The starting design was a nanobody (VHH) that sat against a loop region and neighboring strands of its target, a RusA family crossover junction endodeoxyribonuclease. Every structure and binding effect described here is a computed estimate, and none was measured.

Target sequence: MRFTIPGDPRTKKNSSQILRNRRTGKPFVAPSKAYAQYQRDCGWHLKSLFIDEPVNLKCTYYMRTRRKVDLTNLNSAICDVLVHHKVIKDDDSKIIVAMDGSRVRYDKENPRVEIEITRIED

Starting nanobody: EVQLVESGGGLVQAGGSLRLFCAASGFTVSSYIMAWLRQAPGKRREWVALIDKSGGTYYADSVKDRFTISRDNAKNTVSLQMNSLKPEDTAIYFCARVASLDYDLWGQGTQVTVSS

Backbone model:
Amino acid sequence: MRFTIPGDPRTKKNSSQILRNRRTGKPFVAPSKAYAQYQRDCGWHLKSLFIDEPVNLKCTYYMRTRRKVDLTNLNSAICDVLVHHKVIKDDDSKIIVAMDGSRVRYDKENPRVEIEITRIED
Amino acid sequence: EVQLVESGGGLVQAGGSLRLFCAASGFTVSSYIMAWLRQAPGKRREWVALIDKSGGTYYADSVKDRFTISRDNAKNTVSLQMNSLKPEDTAIYFCARVASLDYDLWGQGTQVTVSS
Repeated sequence: MRFTIPGDPRTKKNSSQILRNRRTGKPFVAPSKAYAQYQRDCGWHLKSLFIDEPVNLKCTYYMRTRRKVDLTNLNSAICDVLVHHKVIKDDDSKIIVAMDGSRVRYDKENPRVEIEITRIED
Repeated sequence: EVQLVESGGGLVQAGGSLRLFCAASGFTVSSYIMAWLRQAPGKRREWVALIDKSGGTYYADSVKDRFTISRDNAKNTVSLQMNSLKPEDTAIYFCARVASLDYDLWGQGTQVTVSS
């Protein structure tokens, strides 16, 4: 099963914003509207299959720029997206057994995430 | 041959209820994950509800607490009870089977129209 999510890949860390409490003036960290919208928009490209069996999740992240990014943060964000849209039942080790072949690439003209889910029979 | 046939669609006023049925032939519904999806005019098809092999049920946020999916193994059917219907629930409703990490079998769909 394959999905393509268009747009520059996002992480929660890079999409967080610092807001201020209007009463106290103290800063706090909140998820950005941009990340919430990104997560919601991903659903247009996904199927709610509720996968509940061992799989390999191969994600290829095509970044818009050659910036440094942690693959583990990209993987965490995609797992959250897949659970949120019920593509997979959960992102625990009984379902996501491996992320073999997952990697970061560069494509300025067509940033995207290519996702391949394959059954594992160990 | 394997097939799914939906029925029970129709015109209903907002706040009303409808029950959809999906009859399966050529396979046993309890051996598969079964789902209801819907497609409104000009919109893409969206998932509504799902029942897994063990009978666990799951719902899209937009229909949670209003819709109930159930399975009748003796009749080999899946049904969708739709309560508190809203105009935005107007769509063609499809029954589908999940196999091999995809929806591999679809019904023809049944129209549900909710008037205000």

Numbering is sequential along each chain, with no antibody scheme applied. The nanobody's CDR3 residues L101, D102 and Y103 met the target's loop around K47 and I51 and the strands carrying M1 and I117. In CDR2, L50 and Y58 lay against target F50. From the framework, R44 packed on target W44 and hydrogen-bonded to its backbone, while W47 rested on target S48 and K86. All changes were to the nanobody, each variant being made from and compared with the best design so far.

The first variant was S100->Q/Y103->T, in CDR3. S100 had grazed target R119, while Y103 had packed on target K47 and L49 and hydrogen-bonded to the backbone of S48. The predicted effect was strongly negative, with no reliable pose. Threonine probably could not cover the same surface as the ring, though the glutamine may have contributed.

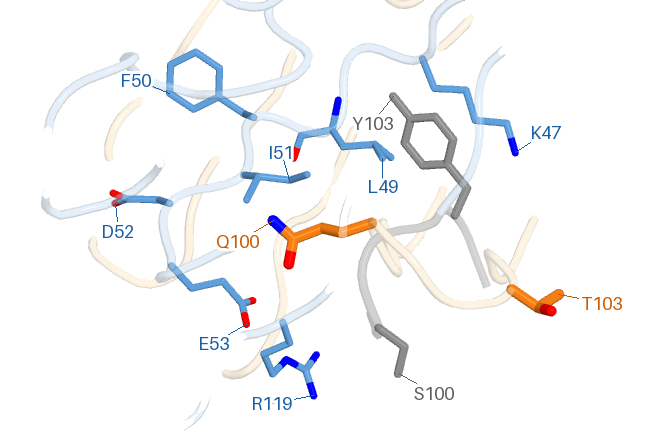
S100->Q/Y103->T laid onto the earlier pose near target K47, L49 and R119, with old side chains gray, new ones orange and target residues blue. In every panel, a dashed line is a polar contact in that particular model; a bond that most other predictions lack is treated as absent in the text.

D102->M replaced a CDR3 aspartate that touched target M1 and formed a salt bridge with target K47. This was computed to be highly unfavorable, and the nanobody could not be placed with confidence. Methionine has no charge to offer the lysine, so the lost ion pair is the likely cause.

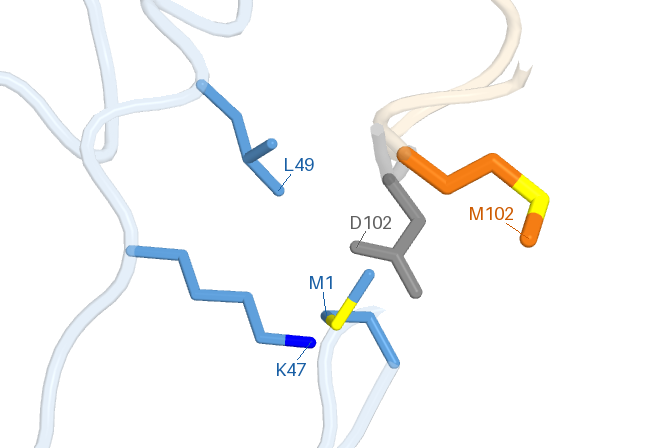
D102->M with target M1, K47 and L49.

K53->R/S100->N altered a CDR2 lysine with no steady target contact and the serine beside target R119. The modelled interface improved, and this became the best design so far. R53 formed a salt bridge with target D52, and N100 hydrogen-bonded to target R119. Either polar contact could account for the gain.

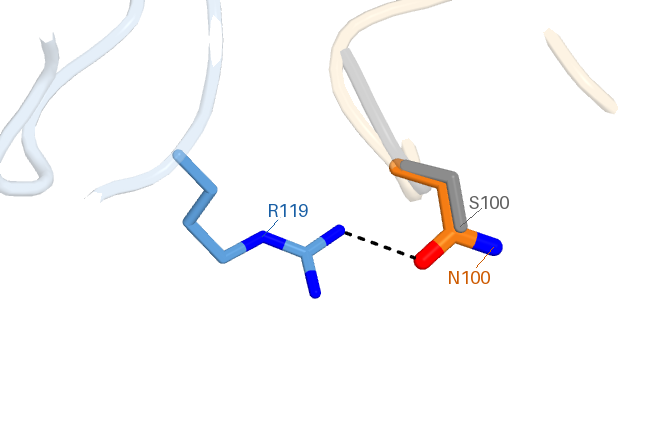
S100->N with target R119.

In L101->F/D102->Y, aromatic rings replaced the leucine that lay on target I51, E53, I117 and T118 and the aspartate paired with target K47. The pair was predicted to destabilize the complex severely, and no dependable pose emerged. Losing the charge at 102 may have been enough, so this said little about phenylalanine at 101.

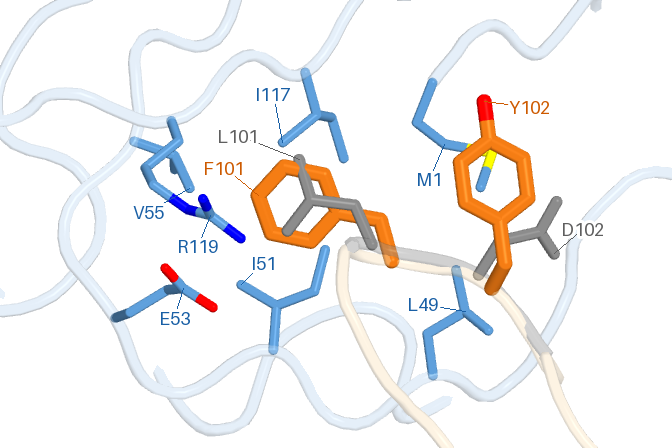
L101->F/D102->Y with target M1, I51, E53 and I117.

L50->F/L101->S changed two leucines, one against target F50 and the other on the patch around target I51 and I117. The variant was far inferior by the score and had no well-defined placement. Serine would leave much of that hydrophobic patch uncovered, and the added ring might crowd target F50, but the two effects could not be separated.

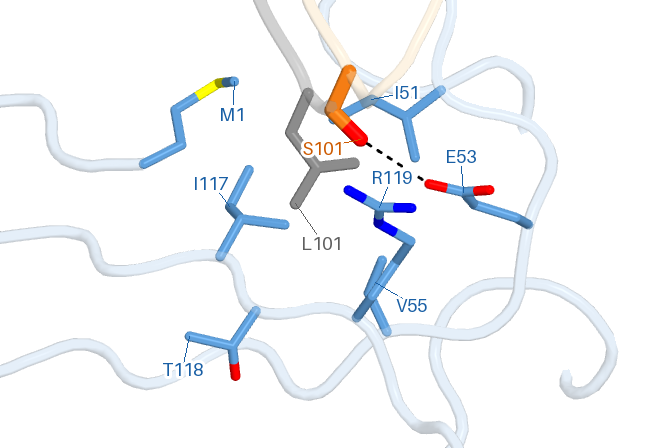
L101->S with target I51, E53, I117 and T118.

L50->D, on its own, put a carboxylate where leucine had packed against target F50. The modelled interface deteriorated sharply, leaving the binding mode uncertain. Burying a charge against a phenyl ring is costly, which suggests that this position needs a nonpolar side chain.

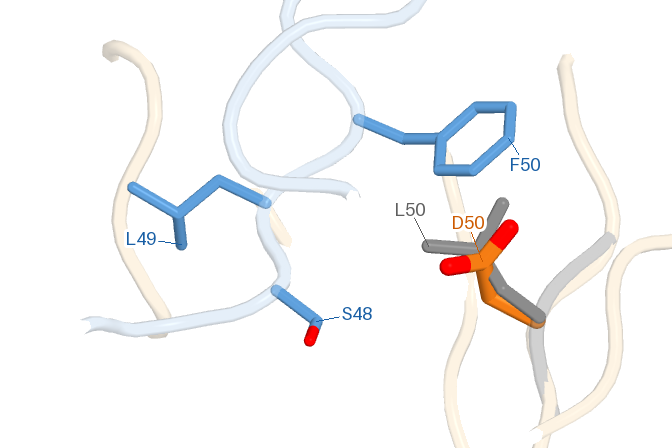
L50->D laid onto the earlier pose, with target S48, L49 and F50.

Next came I33->R/L101->I. In CDR1, I33 had only brushed target L49, F50 and D52, while L101 occupied its patch by target I51 and I117. The predicted effect was negative. Yet R33 packed on target F50, hydrogen-bonded to the backbone of L49 and F50, and formed salt bridges with target D52 and E53. I101 kept most of the leucine's partners, exchanging target T118 for R119. These contacts did not explain the decline, although the cost of burying arginine or the branched shape of isoleucine might.

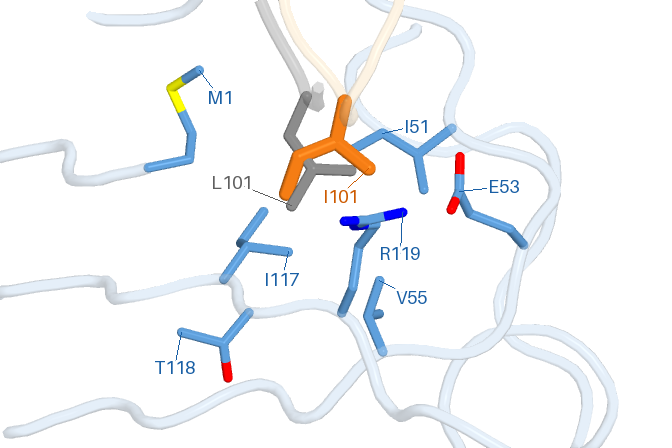
L101->I with target I51, E53, I117, T118 and R119.

Y58->H/D102->E modified the ring on target F50 and lengthened the acid that met target M1 and K47. Predicted binding was essentially unchanged, and the variant was not carried forward. H58 packed on target F50 and K86, and the nanobody's I33 and D52 also settled against F50. E102 no longer touched target M1 but kept the salt bridge with K47, consistent with charge mattering more than length here.

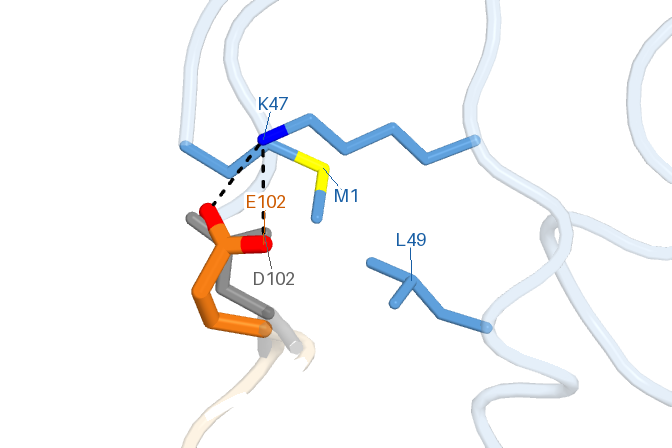
D102->E with target M1, K47 and L49.

R53->K/Y58->N took away the arginine paired with target D52 and shrank the tyrosine on target F50. The combination was computed to be favorable and became the best design so far. K53 had no steady partner, so that salt bridge was evidently dispensable. N58 still packed on target F50, now joined by the nanobody's I33 and D52. A smaller residue at 58 may have let the neighbors approach, though it was not tested alone.

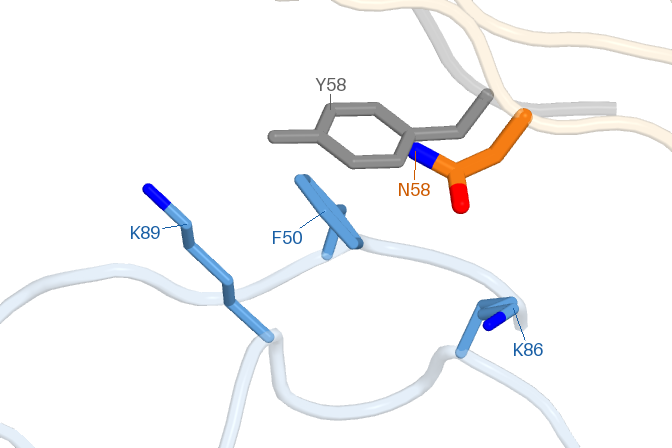
Y58->N with target F50, K86 and K89.

Y103->G removed the side chain that lay on target K47 and L49, at the position hydrogen-bonded to the S48 backbone. This single change was predicted to destabilize the complex greatly, and it yielded no trustworthy pose. Glycine offers no packing surface and loosens a loop, so the tyrosine probably served as an anchor for CDR3.

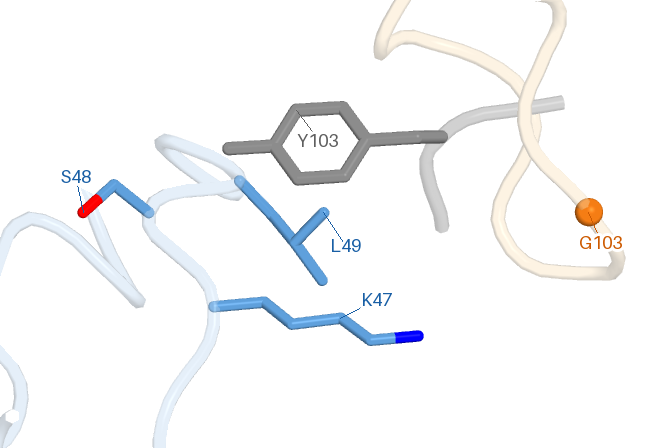
Y103->G laid onto the earlier pose, with target K47, S48 and L49.

I33->V trimmed a carbon from the CDR1 residue that by now packed on target F50. The variant was superior by the score and was kept as the best design so far. V33 only skimmed target L49 and F50, but N58 gained packing on target K86, to which it also hydrogen-bonded in this design. The shorter side chain may have allowed CDR2 to seat more comfortably.

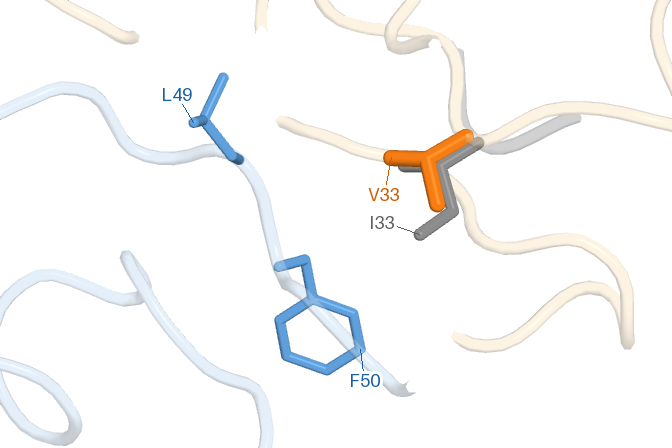
I33->V with target L49 and F50.

V33->W/V98->W enlarged two valines, the first lightly touching target L49 and F50 and the second, in CDR3, packed on L49. The modelled interface deteriorated drastically, and no convincing pose was found. There was probably too little room for two indole rings beside this target loop, though either alone might have been responsible.

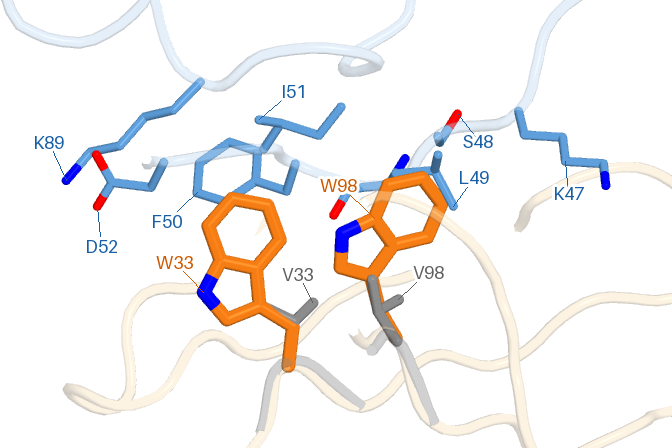
V33->W/V98->W laid onto the earlier pose, with target S48, L49, F50 and I51.

V33->I/N58->Y restored two starting residues, replacing the valine near target L49 and F50 and the asparagine that engaged target F50 and K86. The predicted effect was large and negative. I33 made only glancing contact, and Y58 packed on target F50 but lost both the packing and the hydrogen bond with K86. This supported the inference that the smaller pair fitted better around F50.

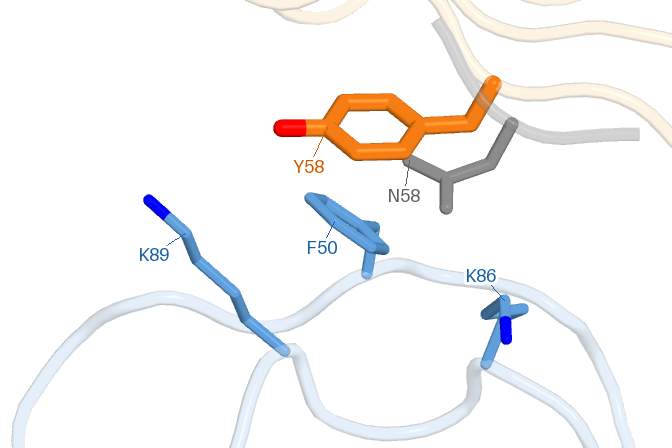
N58->Y with target F50, K86 and K89.

N58->Q/L101->S lengthened the amide bonded to target K86 and shortened the leucine, whose partners now included target R119 as well as I51, E53, I117 and T118. This was computed to be very unfavorable, with no settled pose. Both variants carrying S101 had fared this way, which pointed to lost hydrophobic packing, although each included another change.

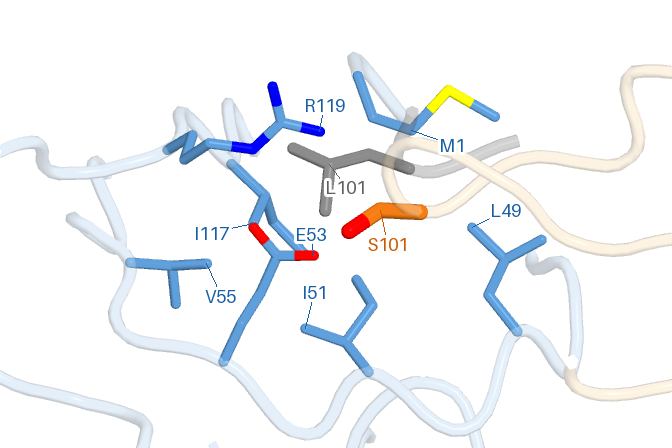
L101->S laid onto the earlier pose, with target I51, E53, I117 and R119.

N58->S/L101->M changed the same positions, the asparagine on target F50 and K86 and the leucine on the I51 and I117 patch. The variant was inferior by the score. S58 still touched target K86 but lost the hydrogen bond and the contact with F50. M101 kept target I51, I117 and T118 but gave up E53 and R119. V33 gained packing on target F50, while N100 lost its hydrogen bond to target R119. The weaker polar contacts at both sites plausibly outweighed that gain.

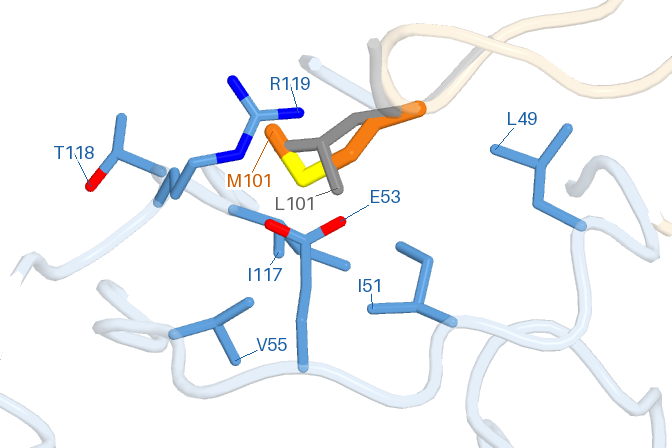
L101->M with target I51, E53, I117, T118 and R119.

V98->Y/N100->W placed aromatics where valine had packed on target L49 and asparagine had hydrogen-bonded to target R119. The pair was predicted to destabilize the complex heavily, and its placement was unreliable. Crowding within CDR3 and loss of the asparagine's hydrogen bond were both plausible causes.

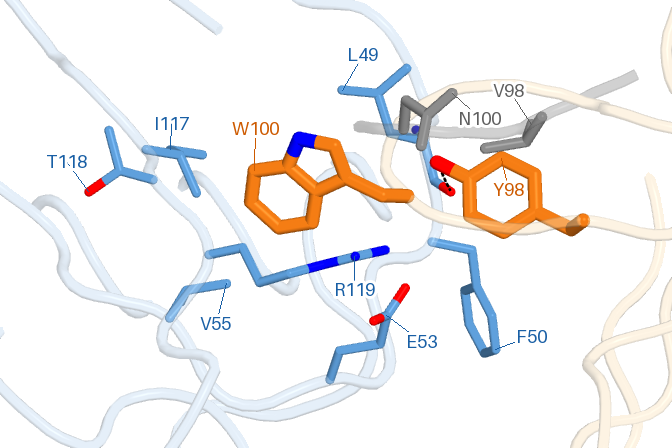
V98->Y/N100->W laid onto the earlier pose, with target L49, F50 and R119.

The best design overall was the one reached with I33->V. It differed from the start by I33->V/Y58->N/S100->N, position 53 having returned to lysine. It was far superior to the start by the score, and its predicted interface was confident.

Final nanobody: EVQLVESGGGLVQAGGSLRLFCAASGFTVSSYVMAWLRQAPGKRREWVALIDKSGGTNYADSVKDRFTISRDNAKNTVSLQMNSLKPEDTAIYFCARVANLDYDLWGQGTQVTVSS

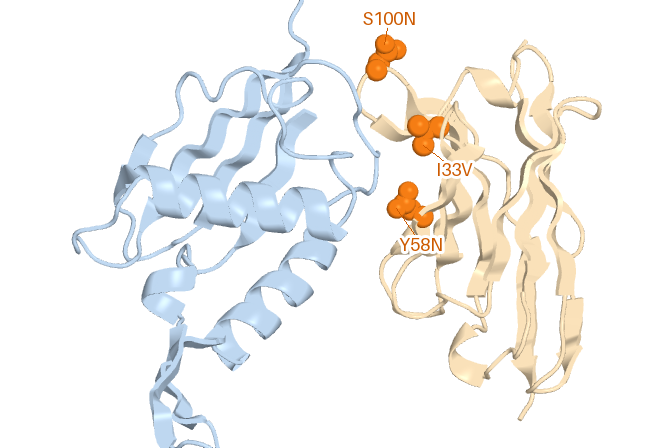
The final complex, with the target pale blue, the nanobody pale orange and the side chains that differ from the start as orange spheres.

For this target, the predictions favor a CDR3 with an acid at 102 for target K47, tyrosine at 103 across target K47 and L49, and leucine at 101 on the patch around target I51 and I117. Around target F50 they favor leucine at 50 and a small valine at 33. Asparagines at 58 and 100 supplied hydrogen bonds to target K86 and R119. Framework R44 and W47 also contributed contacts but were never varied.

The clearest things to avoid, each shown by a single change, are removing the charge at 102, stripping the side chain from 103 and putting an acid at 50. Paired changes also argue against bulky aromatics at 33, 98 and 100 and against replacing L101. Extra salt bridges to target D52 and E53 were no guarantee of better predicted binding, and the modelled interface did best with compact side chains around its existing anchors.